The target was an HxlR-family transcriptional regulator from Cytophagales. Its site was mostly helical, a hydrophobic surface bordered by charged side chains.

Target sequence: MTRNVCLRNPQPIHDTLELVGGKWKMVILATLLERGDLRFGELQRAVGDITPRILSHELKQLEENKMITRRVYDTSPITVEYGITAYGRTLETVIVALFEWGVTHRQTIMHENAAETPEAGVKASSPFD

Starting minibinder, 73 residues: SEVEELEEEIRNLISEYGKKADDPRHDEIFGQALTFYAIFLILKRMKTERGKRLMKELRREFDLYVREVRASE

Predicted complex (target, then binder):
């Protein structure tokens, strides 16, 4: 029996970066969050400038990761609808935190490169106090 | 409204730098524009004061980015 899970260990940070990194997954999830359940063509148009082959590939990966559901209806022609899962919605907090940190980081670097910011003489409150 | 204007500007950048064949810089700009749009859609859902502040930060970051893009053309 498998005694150690090194070969199957989850790599949480790499898995997370695969889901939120790259070109397409984050905007697909955000679109479904904002618009609700969509058919393939609706999603393709909302995301913009994505080929059907790429969109299908990204959706398959998102479904495998339980981020979205895919429903197939017996219509003529067959209809497929996609929606974000409750689990997929939990990424909202992660994405917001990443953006928020990045804004602070970028301001820090830009102010140091552009010489001094006057913040040092005044205690600026965090926007999250 | 200001939120609608930002959305339109981000989508215009996506459209301008969408599918193209020959310049990795264009591909990078397109990917960044998609990232701006994803964050915009998420922040648009936040009705809190934090969400409103972050939307203003997104506007500032987007404007700075576009300025950088145009300066390198």
């Amino acid at each position: 029996m498998t005694r150690n899970v090194c070969l199957r260990n989850p790599q949480p940070i790499h898995d997370t970066l695969e889901l939120v990194g790259g070109k397409w997954k984050m905007v697909i999830l955000a679109t479904l969050l904002e618009r609700g359940d969509l058919r393939f063509g609706e999603l393709q148009r909302a995301v913009g400038d994505i080929t059907p082959r790429i969109l299908s590939h990204e959706l398959k990966q998102l479904e495998e990761n339980k981020m979205i559901t895919r429903r197939v209806y017996d219509t003529s022609p067959i209809t497929v609808e996609y929606g974000i899962t409750a689990y997929g919605r939990t990424l909202e907090t992660v994405i917001v935190a990443l953006f928020e940190w990045g804004v602070t980081h970028r301001q820090t670097i830009m102010h140091e490169n552009a010489a001094e910011t006057p913040e040092a003489g005044v205690k600026a409150s965090s926007p999250f106090d | 409204s200001e939120v609608e204007e930002l959305e339109e500007e981000i989508r215009n950048l996506i459209s301008e730098y969408g599918k193209k064949a020959d310049d990795p810089r264009h591909d990078e700009i397109f990917g960044q524009a998609l990232t701006f749009y994803a964050i915009f859609l998420i922040l648009k859902r936040m009705k809190t004061e934090r969400g409103k502040r972050l939307m203003k930060e997104l506007r500032r970051e987007f404007d700075l980015y576009v300025r950088e893009v145009r300066a390198s053309e």

The binder's second helix lay across the site from target Lys23 to Phe99, its third ran along the target helix bearing Phe99 and Arg106, and its first reached the edge near target Ala46. All structures and outcomes here were computed, and none was measured experimentally. Each variant was made from the running best, initially the starting design.

If tested, A38V, I39D and L64I together should come out far behind the running best. Binder Ala38 had fitted against target Met26 and Val27, and Ile39 against target Phe99, while Leu64 was peripheral. No reliable pose emerged, plausibly because valine crowded a tight spot or aspartate put charge against an aromatic ring.

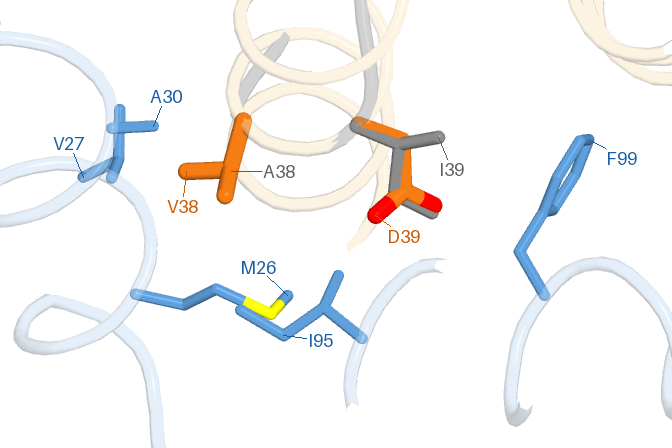
A38V and I39D overlaid on the earlier pose near target Met26, Val27 and Phe99, with old side chains gray, new ones orange and target residues blue. The close-ups each come from a single predicted structure, whose polar contacts are dashed; the description keeps to bonds found in a majority of the models.

There was reason to expect much weaker binding from F30I, A38M, I42R and E57D. Binder Ile42 had nestled among target Ala30, Glu92 and Ile95. The variant could not be placed confidently, and a long arginine there or a methionine replacing the binder's small Ala38 may have lacked room.

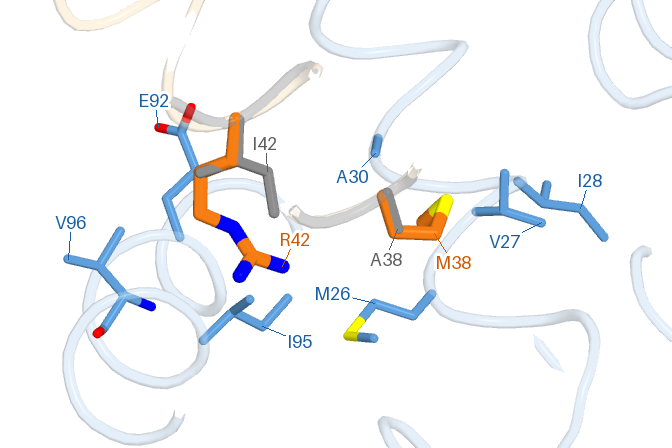
A38M and I42R overlaid near target Met26, Val27, Ala30 and Ile95.

With Y37L, A38V, L43F and R45K, the complex was predicted to form far less readily. Binder Arg45 had both hydrogen-bonded to the target's Leu33 backbone and paired with its Glu92, a double role that lysine fills less easily. Without a dependable pose, no single mutation could be blamed.

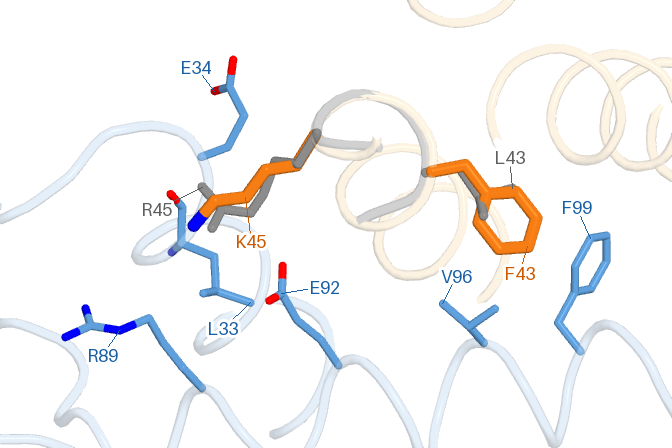
R45K and L43F overlaid near target Leu33, Glu92 and Phe99.

A variant carrying R11Y, I14L, D23S and L41N should fall far behind in a test. Binder Arg11 had bonded to the target's Ala46 backbone, and Leu41 had covered target Ala30, Thr31 and Glu34. Polar asparagine probably covered that patch poorly, though the new arrangement was uncertain.

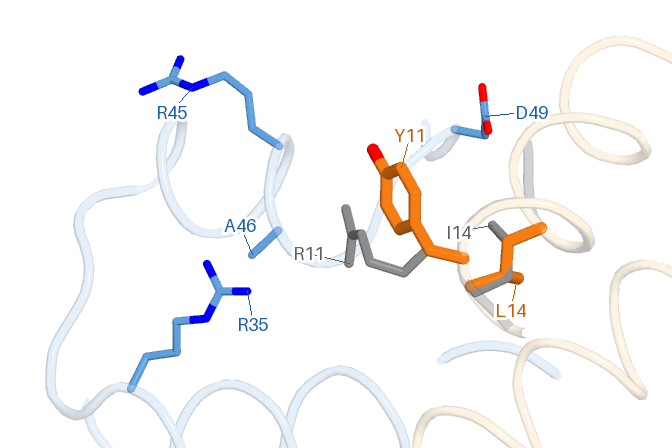
R11Y and I14L overlaid near target Arg35, Ala46 and Asp49.

L41Y, L54Y and L64Q were expected to weaken binding greatly. Binder Leu41 had lain against target Ala30, and Leu54 against target Phe99 and Glu100. No clear pose formed, perhaps because tyrosine was too large for spaces that suited leucine.

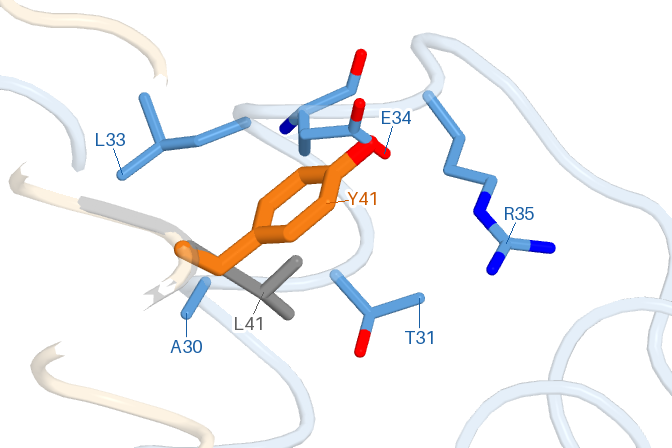
L41Y overlaid near target Ala30, Thr31 and Glu34.

After L34I, L41V, L43Q and R53Y, the modelled complex formed far less readily. Binder Leu34 had rested on target Lys23, Trp24 and Val27, and Leu43 on target Phe99. The new contacts were unresolved, but branching near the backbone could have strained the second helix, and glutamine offered less hydrophobic surface.

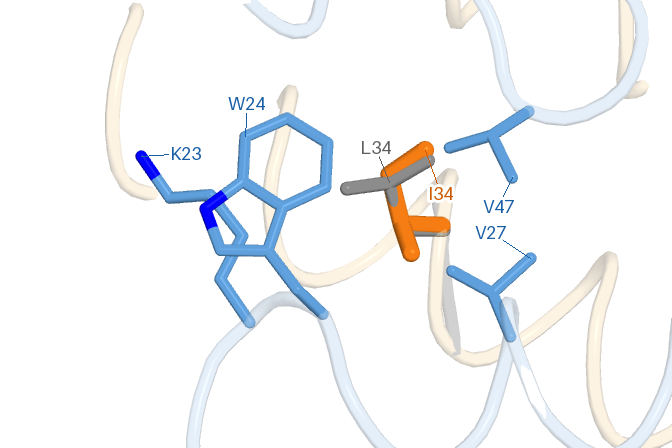
L34I overlaid near target Lys23, Trp24 and Val27.

D27E, L54I, E57I and E61P were predicted to leave the binder far behind the running best. Binder Asp27 and Glu61 had formed salt bridges with target Lys23 and Arg106, respectively. Proline removed the latter acid and probably distorted the third helix, which could explain the lack of a convincing pose.

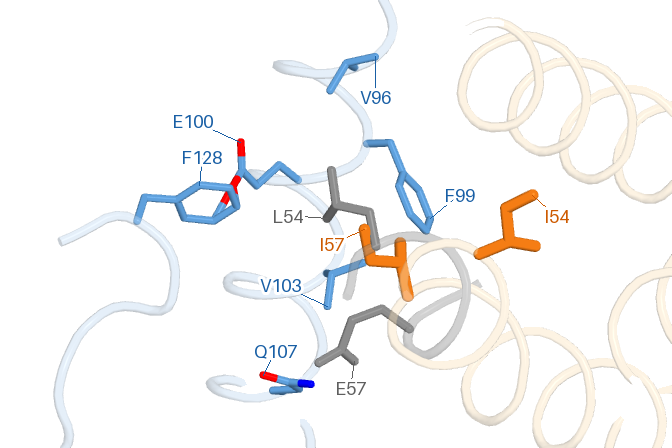
L54I and E57I overlaid near target Phe99, Glu100 and Val103.

Much weaker binding was expected from I42D, K44H and R50M. Binder Lys44 and Arg50 had paired with target Glu34 and Glu100. The variant, which found no settled placement, gave up those positive charges and put an acid where target Glu92 would probably repel it.

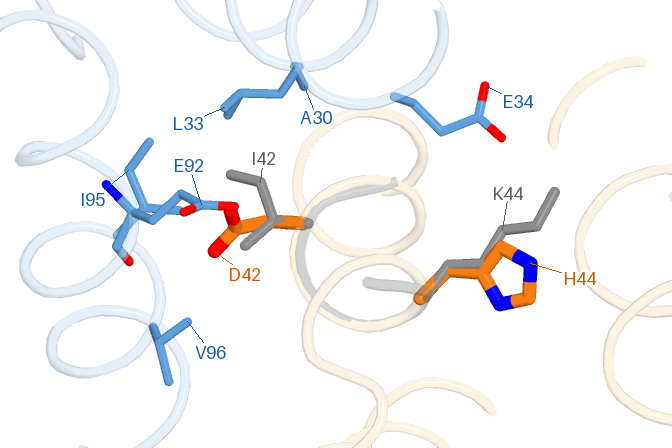
I42D and K44H overlaid near target Glu34, Glu92 and Ile95.

With L43V, R50K and E57Q, the complex was computed to form far less readily. The binder shifted: Val43 lost leucine's contact with target Phe99, and Met46 left target Val96. Binder Lys50 now met target Asp74 instead of Glu100, while Gln57 bonded to the target's Thr75 backbone and touched its Ile78. These new contacts apparently did not compensate.

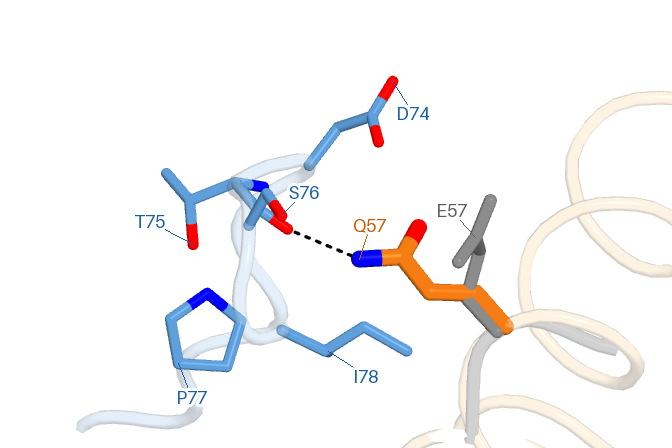
E57Q near target Thr75 and Ile78, with the old binder overlaid on the new pose.

If tested, I39P, R45K and E61A should come out behind the running best. Binder Pro39 still touched target Phe99, although proline suits a helix poorly. Lys45 kept the bond to the target's Leu33 backbone but lost the bridge to its Glu92, and Ala61 lost target Arg106. A new bridge from binder Arg53 to target Glu100 seemed insufficient recompense.

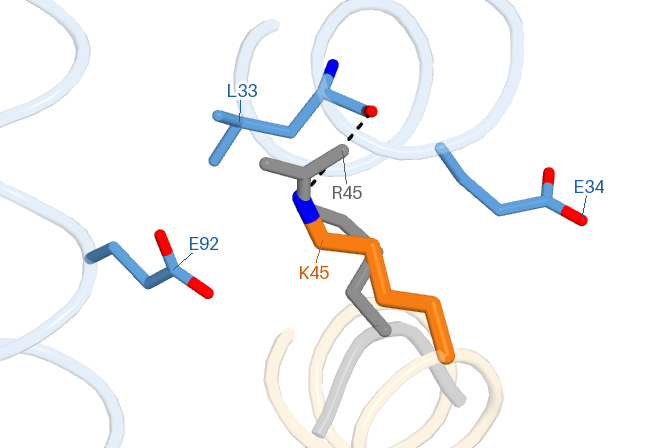
R45K beside target Leu33, Glu34 and Glu92.

There was reason to expect about the same binding strength with R11N, I39F and E57L. Binder Phe39 added target Met26 and Ile95 to its Phe99 contact, Leu57 stayed on target Phe99 and Val103, and Arg53 paired with target Glu100. Asn11 lost the bond to target Ala46 but removed a like charge near target Arg35. Gains and losses may have cancelled, and the variant was not kept.

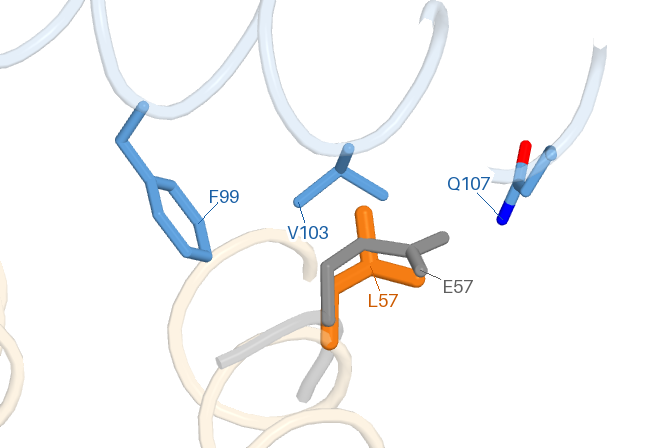
E57L beside target Phe99, Val103 and Gln107.

Given I14A, L34E, I39Q and L54W, the binder was predicted to form its complex far less readily. Side chains that had covered target Trp24, Val27 and Phe99 became charged, polar or much bulkier. Any of those changes could have prevented a well-defined pose.

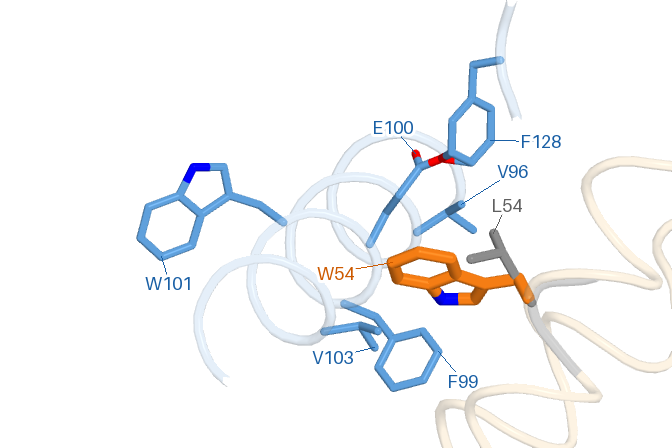
L54W overlaid near target Phe99, Glu100 and Val103.

In a test, S15N, K19Y and R53Y should trail the running best by a wide margin. Binder Ser15 and Lys19 had only grazed target Asp49, and Arg53 had no lasting partner. The contacts did not explain why the pose became unreliable.

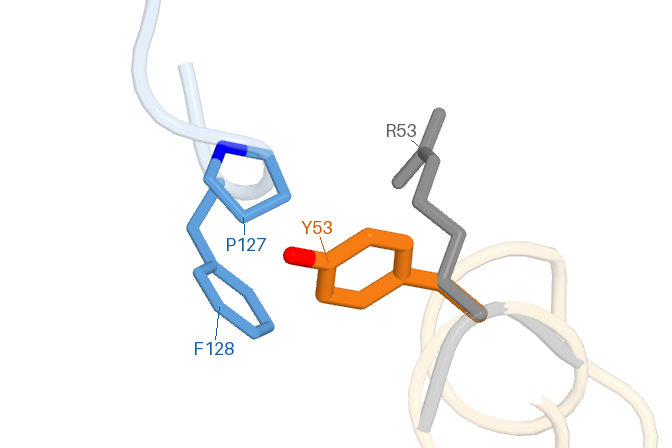
R53Y overlaid near target Pro127 and Phe128.

G18N, L34V, R45W and L54I were expected to make binding much weaker. Binder Trp45 kept the backbone bond to target Leu33 but could not form a salt bridge with target Glu92, and Val34 lost target Trp24. The pose moved, and although Asn18 reached target Asp49, binder Phe30, Leu43 and Met46 all lost contacts, suggesting a poorer fit along the second helix.

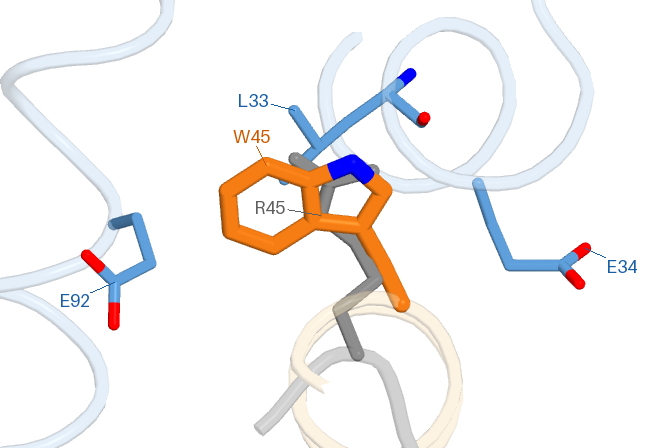
R45W beside target Leu33, Glu34 and Glu92.

With I39Q, L41Y, E57S and L58V, the modelled complex formed far less readily. Binder Ile39, Glu57 and Leu58 had all surrounded target Phe99. No trustworthy pose remained, possibly because smaller or more polar replacements uncovered that ring, or because tyrosine crowded target Ala30.

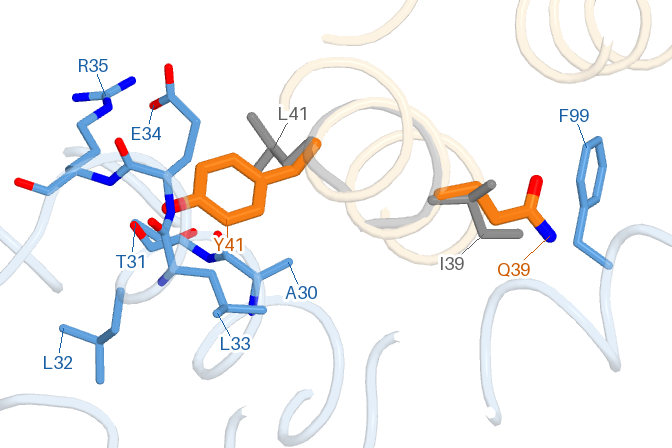
L41Y and I39Q overlaid near target Ala30, Thr31 and Phe99.

R11Q, F30Y and L34D should, if tested, finish far behind the running best. Binder Phe30 and Leu34 had shared target Lys23 and Trp24. Placement was uncertain, but short, charged aspartate probably made a poor substitute for leucine against that tryptophan.

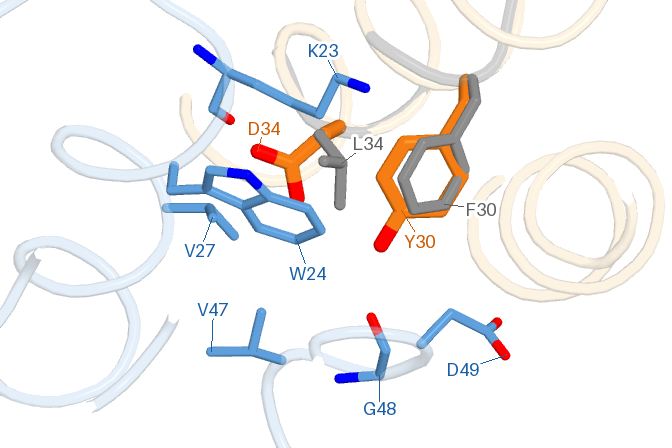
F30Y and L34D overlaid near target Lys23, Trp24 and Val27.

There was reason to expect stronger binding from R25E, I42V, L43F and E57L. Binder Phe43 reached target Val96 as well as Phe99, and Leu57 offered a nonpolar side chain to target Phe99 and Val103. Val42 kept target Glu92 and Ile95 but lost Ala30, while binder Glu25 stayed off the interface. Elsewhere, binder Tyr37 settled on target Val27, Glu61 gained target Phe99, and Met46 left target Val96. Fuller burial of Phe99 was a plausible cause, but no mutation was isolated, and L43F and E57L had each appeared before in variants that brought no gain. All four were carried forward as the running best.

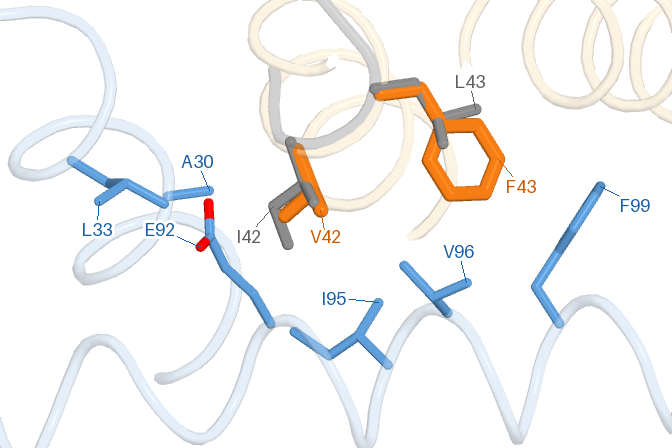
I42V and L43F beside target Ile95, Val96 and Phe99.

With I14S, F30L and A33L added, the complex was predicted to form more readily. Binder Leu30 kept target Lys23 but gave up its Trp24 and Asp49, Ser14 only brushed that aspartate, and binder Leu33 made no persistent contact. Binder Arg11 gained a hydrogen bond to the target's Arg45 backbone, which may have helped, though the contacts explained little else. This variant became the running best.

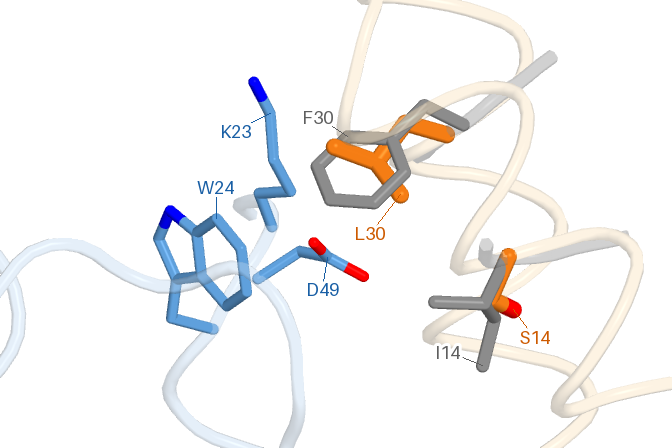
F30L and I14S beside target Lys23, Trp24 and Asp49.

If tested, L34W, L41N, R45L and L54V should land far behind that design. Binder Leu34 had lain against target Lys23 and Trp24, where tryptophan may not have fitted. The variant also made position 41 polar and removed the arginine that had paired with target Glu92. It had no credible pose and was dropped.

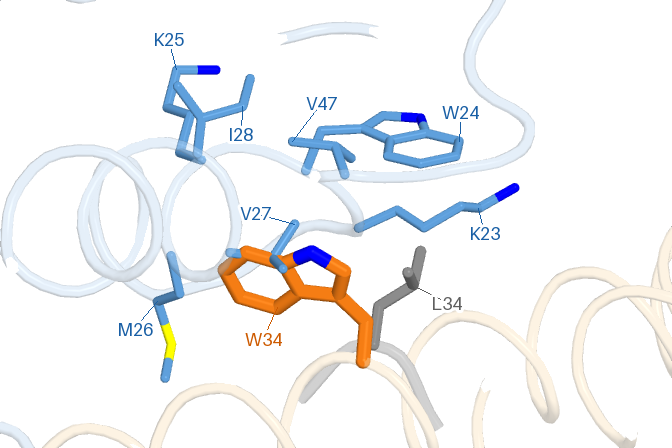
L34W overlaid near target Lys23, Trp24 and Val27.

The best design overall carried I14S, R25E, F30L, A33L, I42V, L43F and E57L. It was predicted to bind better than the start, with a confidently modelled interface.

Final sequence: SEVEELEEEIRNLSSEYGKKADDPEHDEILGQLLTFYAIFLVFKRMKTERGKRLMKLLRREFDLYVREVRASE

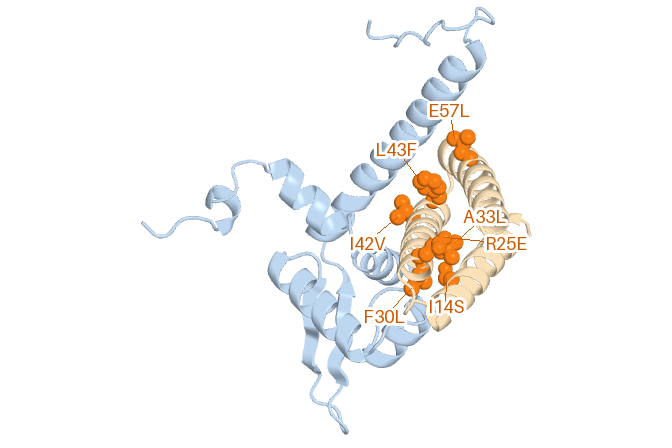
The final complex, with the target pale blue, the binder pale orange and side chains that differ from the start as orange spheres.

The predictions favored a hydrophobic cluster around target Phe99, supplied by binder Ile39, Phe43, Leu54, Leu57 and Leu58. Along the binder's second helix, they favored leucines at 30, 34 and 41, a small alanine at 38 and a compact nonpolar residue at 42. Complementary charges lined the rim: binder Asp27, Lys44, Arg45, Arg50 and Glu61 paired with target Lys23, Glu34, Glu92, Glu100 and Arg106, respectively, while binder Arg11 and Arg45 also bonded to the target's backbone.

The predictions disfavored variants with polar or charged residues at binder positions 34, 39, 41 or 42, larger ones at 34, 38, 41 or 54, prolines within the helices, or replacements for Arg45. Because every variant combined several mutations, these preferences remained inferences from combinations.